Mutating an antibody against an ABM domain-containing protein

The target was an ABM domain-containing protein from Actinomycetes.

Target sequence: MSSGSGNMFSVYGQMTALPGRRDELIVLLLAGFRAGGDDSGLLHYSINTAFDDPDTIWLTQLWRDKDAHDETTRSERVAAVSRQVPPLLARQPDGAYGHTVHVGGRLTNG

Starting antibody Fv, with heavy (H:) and light (L:) chains each numbered sequentially: VH: QVQLQESGAELMKPGASVKLSCKTSGYTDDAYIMEWLKQRPGHGLEWVGEIVPFLGTTKYNEKFKGRATFTADTSSNMAYMQLSSLTTEDSAIYYCARKEYIDDGPKEYWGQGTSVTVSS VL: DIVMTQSPSSLSVSAGEKVTLSCKSSQSLLNDYNNNLALAWYQQKPGQAPKLLIYGDSTRYSGVPDRFTGSGSGTDFTLTISSVQAEDLAVYYCQNQYGDTYTFGAGTKLELK

The two are predicted to dock like this:
Amino acid sequence: MSSGSGNMFSVYGQMTALPGRRDELIVLLLAGFRAGGDDSGLLHYSINTAFDDPDTIWLTQLWRDKDAHDETTRSERVAAVSRQVPPLLARQPDGAYGHTVHVGGRLTNG
Amino acid sequence: QVQLQESGAELMKPGASVKLSCKTSGYTDDAYIMEWLKQRPGHGLEWVGEIVPFLGTTKYNEKFKGRATFTADTSSNMAYMQLSSLTTEDSAIYYCARKEYIDDGPKEYWGQGTSVTVSS
Amino acid sequence: DIVMTQSPSSLSVSAGEKVTLSCKSSQSLLNDYNNNLALAWYQQKPGQAPKLLIYGDSTRYSGVPDRFTGSGSGTDFTLTISSVQAEDLAVYYCQNQYGDTYTFGAGTKLELK
């Protein structure tokens, strides 16, 4: 158990929607992040559209720790929303997990 | 409790433009899709297109591209469809439909439709 | 655009009968990752807006009775009503939700004998 930011956990994801369903996928993903609630341990996320592929998005997530991520994503309130994601995908999502060693920069909301 | 209220019936002349509105009440957030559909008397349904207001993106059925324009004002929970260069074939009922996602699956809410009549 | 062809165009049945409605798409709605995803069924009663019955080919929308069953994949889809009730009299539309333009079939009108 970490005593501080040394246990922060990053998730990078790539998802490709069925043709014409990208914006629906984004709306669904936002609903999923909101379903996790303010106390979930999710510190920051972004949903990004790809420049050269109209149906692909990238997700970035920063979590307090891996346990917070796992507990939140397995909760029924989040799982019920996330189960709706695979039907919108054209192919298996891809991604990576990482140990976060530094967070910098400035965001308007923190 | 989400309800959509569409604007009232429109009587229009060929060549004019009409702007239809759709107001959502009971709203809880801004992450939704607003779709617009057309149904001519005695005909089936036709998808006109959609707007995702928080993204500022639209998609249009190619048959209406260039004539239909979707806008939204999220602060007032209003969505609009403007249809220009009207012909008698645009006489129809126009629906707005709102798609949201919540913890027990997708939700879809429909207005009761706006009748547009185009005649000389 | 994907053309959706529904059959029959109308059907008269007695209460309690099983009915099967057909919807065929002009191209496959399958993909490499998911086999069935892009087909919805709507019910529209006279004077009312359409109501979603089935999405994702076979998933019932919230509150839809289990007598409504969506099935099929690829290009061939069916809506089955296992025991028709008076409130089921409506026009039924299939809709593809694939690509840049979503398209509906022409509808099947279900009437009571």

All structures and rankings here were computed, reflecting predicted interface quality with no experiment behind them.

The first mutant, L:D32Y+L:Y33W, ranked about level with the starting design. In CDR-L1, L:Tyr33 lay against target Pro86 and the loop from Leu89 to Gln92, and the larger tryptophan extended that reach to Pro93. Position L:32 made no lasting contact with either side chain. The extra aromatic surface brought no net gain, and the parent sequence stayed.

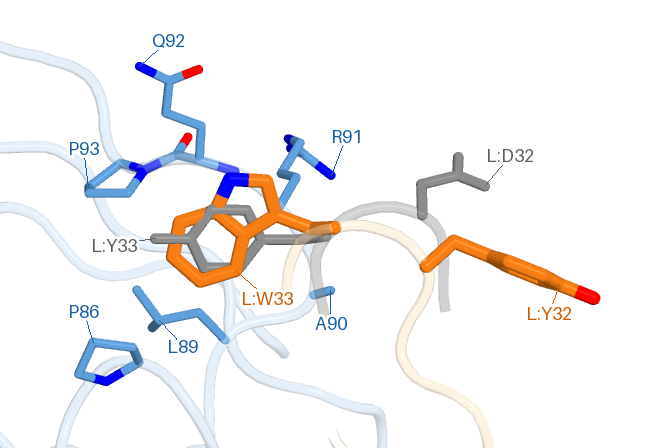
L:D32Y+L:Y33W near target Pro86 and Leu89 to Pro93, with old side chains gray, new ones orange and target residues blue. Here and below, any dashes link polar atoms that lie close in one sampled model; only those that persist from model to model count as bonds in the text.

H:Y101R ranked far lower. This CDR-H3 tyrosine had hydrogen-bonded to target Glu24 while resting against Glu24, Val27 and Leu28 on a helix. Arginine kept Leu28 and found a hydrogen bond to target Gln84, but gave up the rest and brought its charge close to target Arg21. Charge repulsion and poorer cover of a hydrophobic patch probably both hurt.

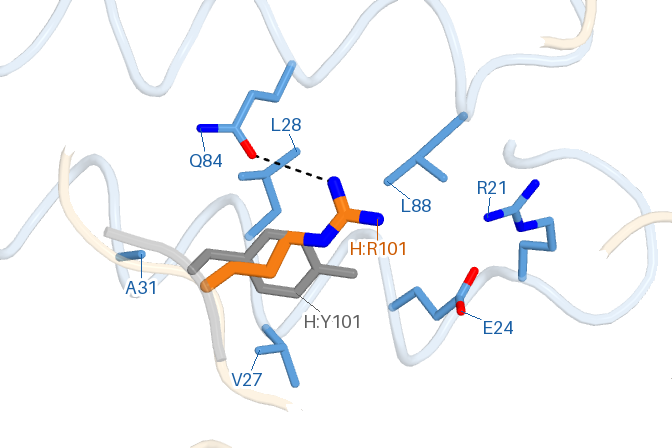
H:Y101R among target Arg21, Glu24, Val27, Leu28 and Gln84.

With H:D30Y, the ranking hardly moved. The CDR-H1 aspartate had formed a salt bridge with target Arg34, whereas tyrosine only grazed target Leu30. That bridge appeared dispensable, perhaps because neighboring H:Asp29 also paired with Arg34.

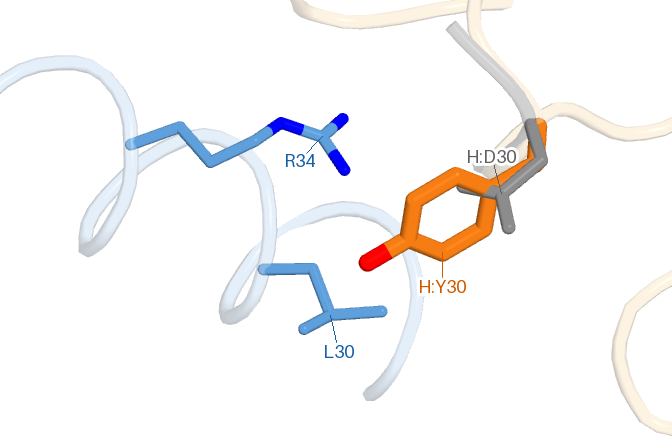
H:D30Y beside target Leu30 and Arg34.

H:I102T+H:D103E ranked higher and became the parent sequence. Both original CDR-H3 residues had only brushed target Val81. Now H:Thr102 made a backbone hydrogen bond to target Gln84, and H:Glu103, longer than aspartate, lay along target Arg77 and formed a salt bridge with it. A better grip on this helix seemed to outweigh losing the H:Asp30 bridge and the contact of H:Tyr101 with Val27, though neither mutation could be credited alone.

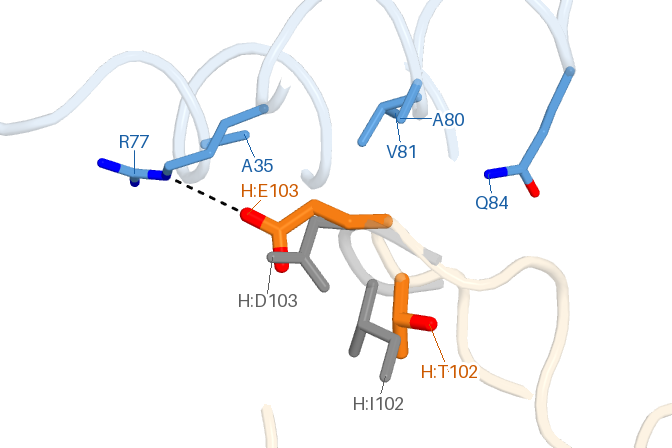
H:I102T+H:D103E with target Arg77, Ala80, Val81 and Gln84.

H:K99N+H:E103M+L:Y33D left the ranking essentially unchanged. Removing H:Lys99 cost a salt bridge to target Glu24 but also relieved a close approach to the like-charged Arg21. Methionine still leaned on target Arg77, without the charge pairing, and L:Asp33 traded broad loop coverage for contact with Arg91 and a hydrogen bond to the Gln92 backbone. H:Tyr101 also lost its hold on Glu24 while regaining Val27, so gains and losses may have canceled.

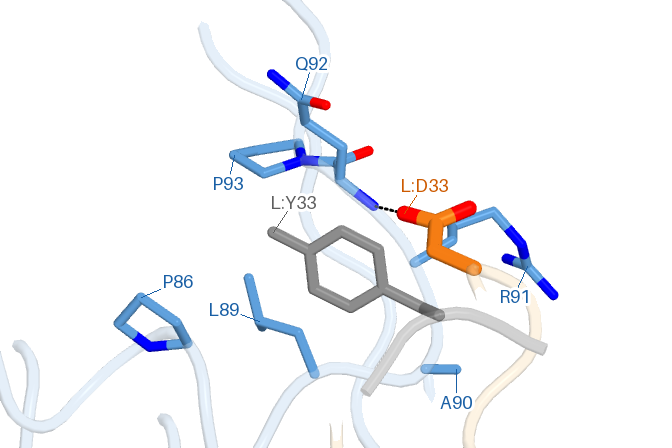
L:Y33D against target Pro86 and Leu89 to Pro93.

The mutant H:K59N+H:Y101E+L:Y33E ranked much lower, and the prediction could not place it reliably on the target. It removed the H:Lys59 side chain that bonded to the target's Gly20 backbone, along with both tyrosine rings. An acid at H:101, next to target Glu24 and Leu28, was a plausible culprit, but the new contacts were unknown and the blame could not be divided.

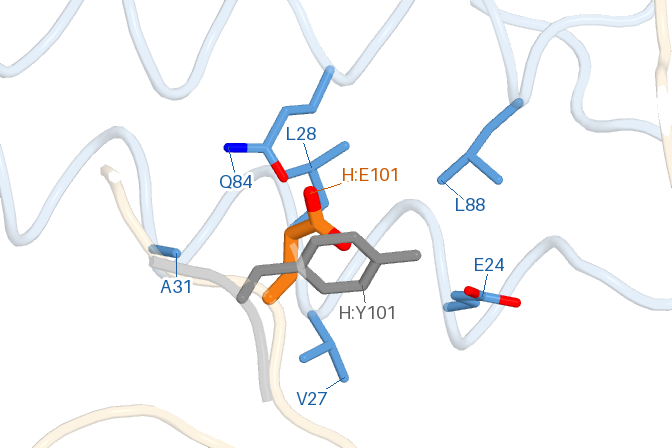
H:Y101E laid onto the earlier design's pose, near target Glu24, Val27 and Leu28.

L:D100I ranked higher and was carried forward. The CDR-L3 aspartate had no stable partner, while isoleucine settled against target Pro19. Nearby, L:Tyr98 and L:Gly99 let go of Pro19, and L:Asn31 and L:Asn36 gained hydrogen bonds to the target backbone at Ala90 and Pro87. The benefit could have come from the new hydrophobic contact, from shedding an unpaired charge, or from the rearrangement.

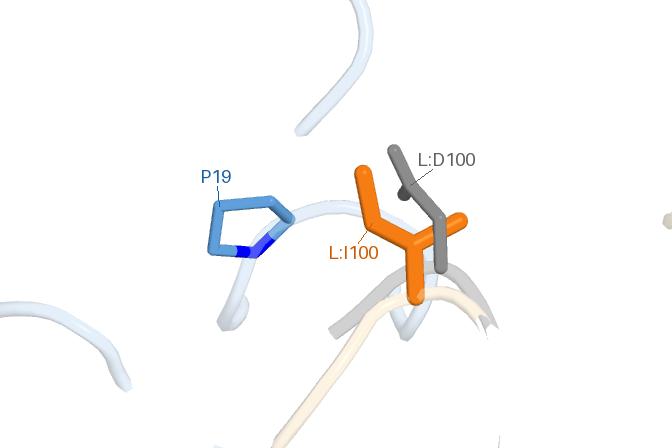
L:D100I at target Pro19, with the old binder laid onto the new pose.

H:T57K+H:K59W+H:Y101V fell far lower in the ranking, with no trustworthy binding geometry. In the parent sequence, H:Thr57 and H:Lys59 of CDR-H2 hydrogen-bonded to target Asp23 and the Gly20 backbone, and H:Tyr101 to Glu24. Putting bulkier residues in CDR-H2 while shrinking H:101 may have spoiled the fit along this stretch, but no single mutation was isolated.

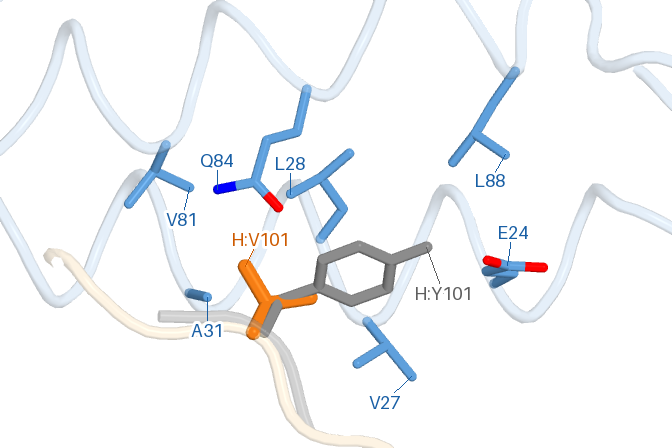
H:Y101V with target Glu24, Val27, Leu28 and Gln84.

H:T102L+L:Y33D also ranked far lower. Leucine merely skimmed target Val81 and Gln84, and the backbone hydrogen bond to Gln84 disappeared. L:Asp33 again held the target loop at Arg91 and Gln92 only. Because L:Y33D had been tolerated in another combination, suspicion fell on the leucine, whose bulk may have shifted the CDR-H3 backbone.

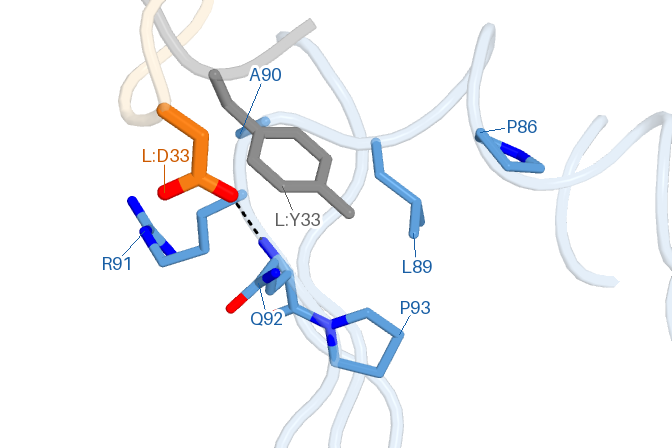
L:Y33D beside target Leu89, Ala90, Arg91 and Gln92.

H:E103A made no real difference to the ranking. Alanine gave up the salt bridge to target Arg77 and made only glancing contact with that helix. Together with the earlier methionine, this suggested that the bridge mattered little, as is common for exposed charge pairs that compete with water.

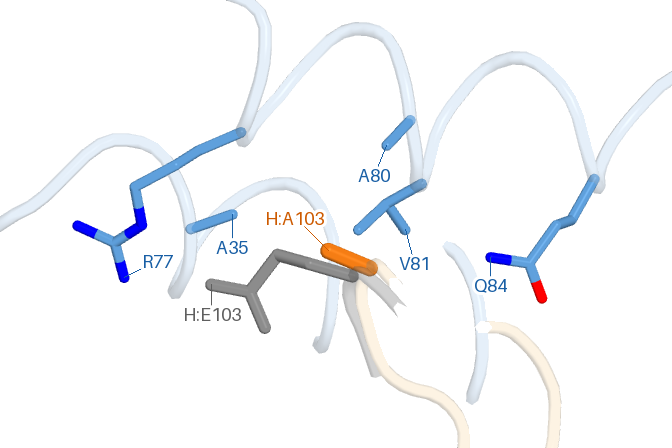
H:E103A facing target Arg77, Ala80, Val81 and Gln84.

H:Y32P+L:Y98L+L:I100L ranked alongside the parent sequence. The leucines at L:98 and L:100 preserved the contacts with target Leu18 and Pro19, respectively, and proline at H:32 lost only a faint touch on target Val27. The target's Leu18 and Pro19 apparently accepted more than one hydrophobic shape.

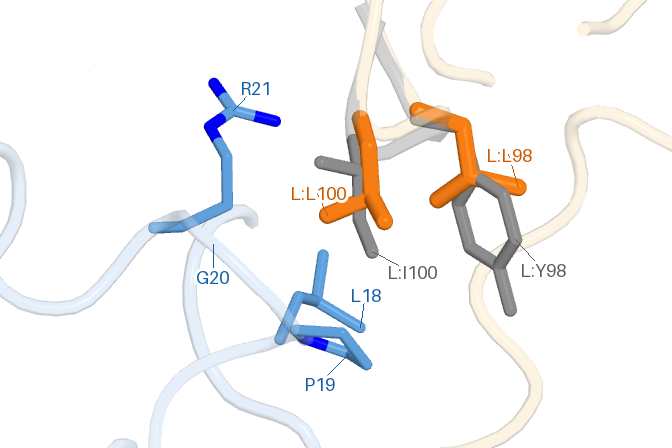
L:Y98L+L:I100L along target Leu18 to Arg21.

The single mutation H:Y101N ranked much lower. Asparagine still touched target Leu28 but no longer contacted or hydrogen-bonded to Glu24. A short polar amide was probably a poor substitute for a ring on this partly hydrophobic surface.

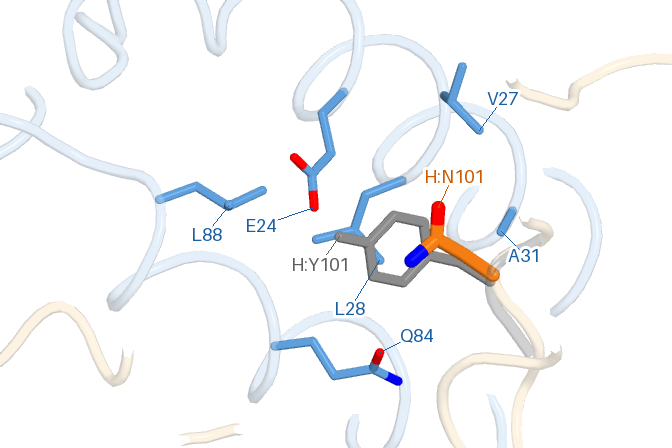
H:Y101N near target Glu24, Val27 and Leu28.

H:Y101P+L:A38L+L:I100S ranked about the same as the parent sequence. Proline made no bond to target Glu24, but nestled against Val27, Leu28 and Ala31, suggesting that snug nonpolar contact could stand in for tyrosine, at least in this combination. L:Leu38 came lightly against target Leu18, Arg21 and Pro87, where alanine had no steady contact, and L:Ser100 lost Pro19.

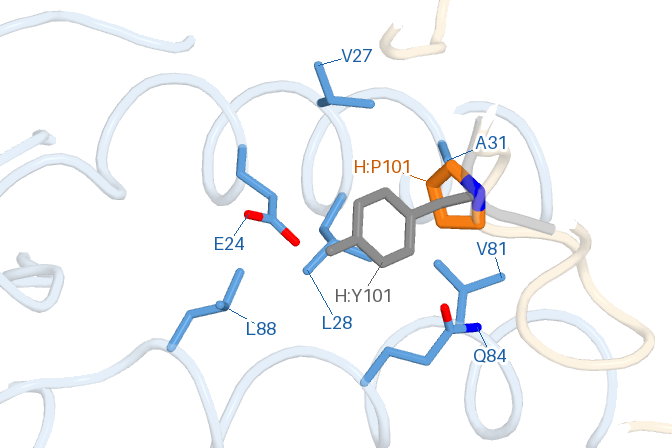
H:Y101P with target Glu24, Val27, Leu28 and Ala31.

Ranking was similarly unaffected by L:L37S+L:I100T. These smaller polar residues gave up contacts with target Pro87 and Pro19, while L:Asn31 moved its hydrogen bond from the target's Ala90 backbone to that of Pro87. With serine and threonine both tolerated at L:100, the earlier gain looked more like the removal of aspartate than a need to cover Pro19.

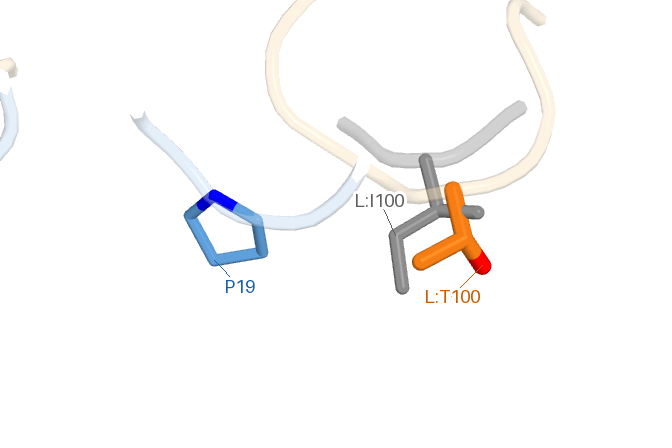
L:I100T beside target Pro19.

L:L37N+L:Q97L+L:Y102F ranked neither higher nor lower. L:Asn37 lost target Pro87, while L:Leu97 kept the hydrogen bond to target Arg21, which used the binder's backbone. Lacking a hydroxyl, L:Phe102 dropped the tyrosine's hydrogen bonds to Arg21 and Glu24 but still lay against Arg21, so those bonds seemed optional.

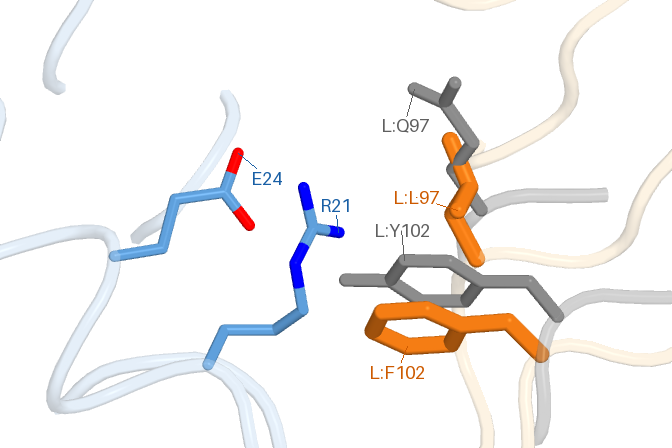
L:Q97L+L:Y102F with target Arg21 and Glu24.

L:I100Y held the same rank, roughly. Tyrosine rested on target Gly20 in place of Pro19, and the backbone bonds made by L:Asn31 and L:Asn36 went missing. This too fit the idea that L:100 accepted a range of uncharged side chains.

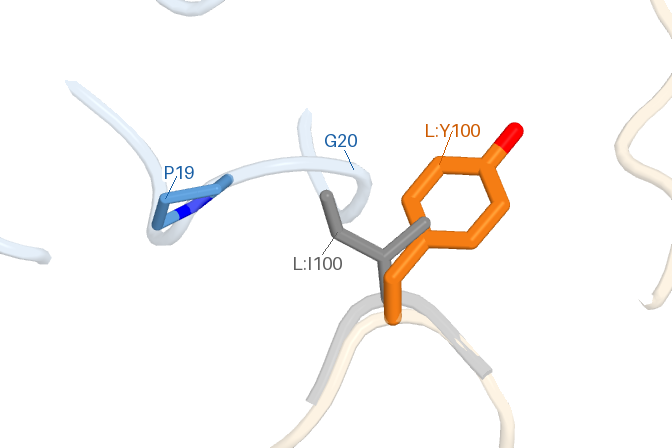
L:I100Y next to target Pro19 and Gly20.

H:F54I+L:A38L+L:Y98T ranked higher and replaced the parent sequence. Isoleucine in CDR-H2 maintained the phenylalanine's contact with target Leu30. L:Leu38 now sat against target Leu18, while the smaller L:Thr98 withdrew to its edge. Shrinking L:98 may have made room for leucine, since L:A38L had only grazed Leu18 in the earlier mutant that kept the tyrosine, but the three mutations were not separated.

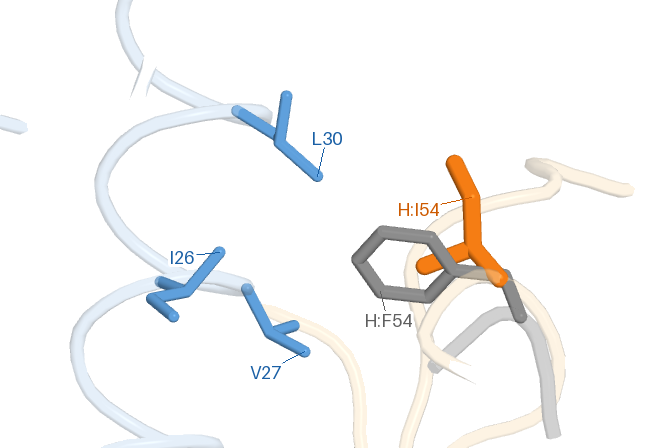
H:F54I with target Ile26, Val27 and Leu30.

That mutant was the best overall, ranking far higher than the start with a confidently predicted interface. It carried H:F54I+H:I102T+H:D103E+L:A38L+L:Y98T+L:D100I.

Final sequence: VH: QVQLQESGAELMKPGASVKLSCKTSGYTDDAYIMEWLKQRPGHGLEWVGEIVPILGTTKYNEKFKGRATFTADTSSNMAYMQLSSLTTEDSAIYYCARKEYTEDGPKEYWGQGTSVTVSS VL: DIVMTQSPSSLSVSAGEKVTLSCKSSQSLLNDYNNNLLLAWYQQKPGQAPKLLIYGDSTRYSGVPDRFTGSGSGTDFTLTISSVQAEDLAVYYCQNQTGITYTFGAGTKLELK

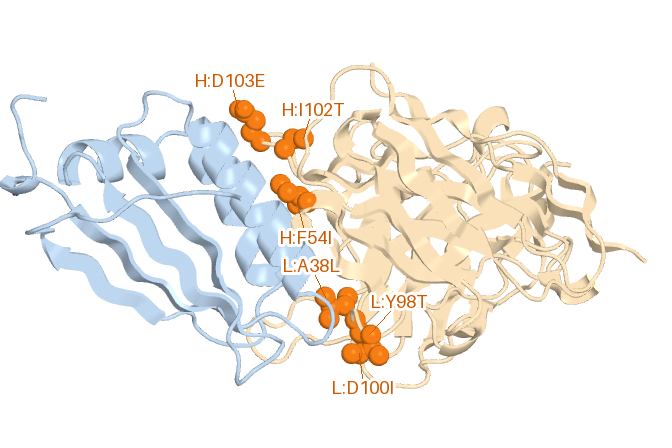
The final complex, with the target pale blue, the binder pale orange and side chains that differ from the start as orange spheres.

The predictions favored, above all, close nonpolar contact between H:101 and the target helix around Leu28. Tyrosine supplied it, and proline was tolerated in one combination. Arginine and asparagine there were clearly ones to avoid, and mutants containing glutamate or valine also fared badly. Threonine was favored at H:102, with its backbone bonded to target Gln84, while leucine was suspect. H:Thr57 and H:Lys59, which bonded to target Asp23 and Gly20, looked safest left alone, though they changed only alongside H:101.

Around that center, the best predicted design set hydrophobic side chains at H:54 and L:38 against target Leu30 and Leu18, with a small residue at L:98, and covered the Leu89 to Gln92 loop with L:Tyr33. The predictions favored an uncharged residue over aspartate at L:100. They gave little reward for the salt bridges to target Arg34 from H:30 and Arg77 from H:103, or for extra aromatic bulk in CDR-L1.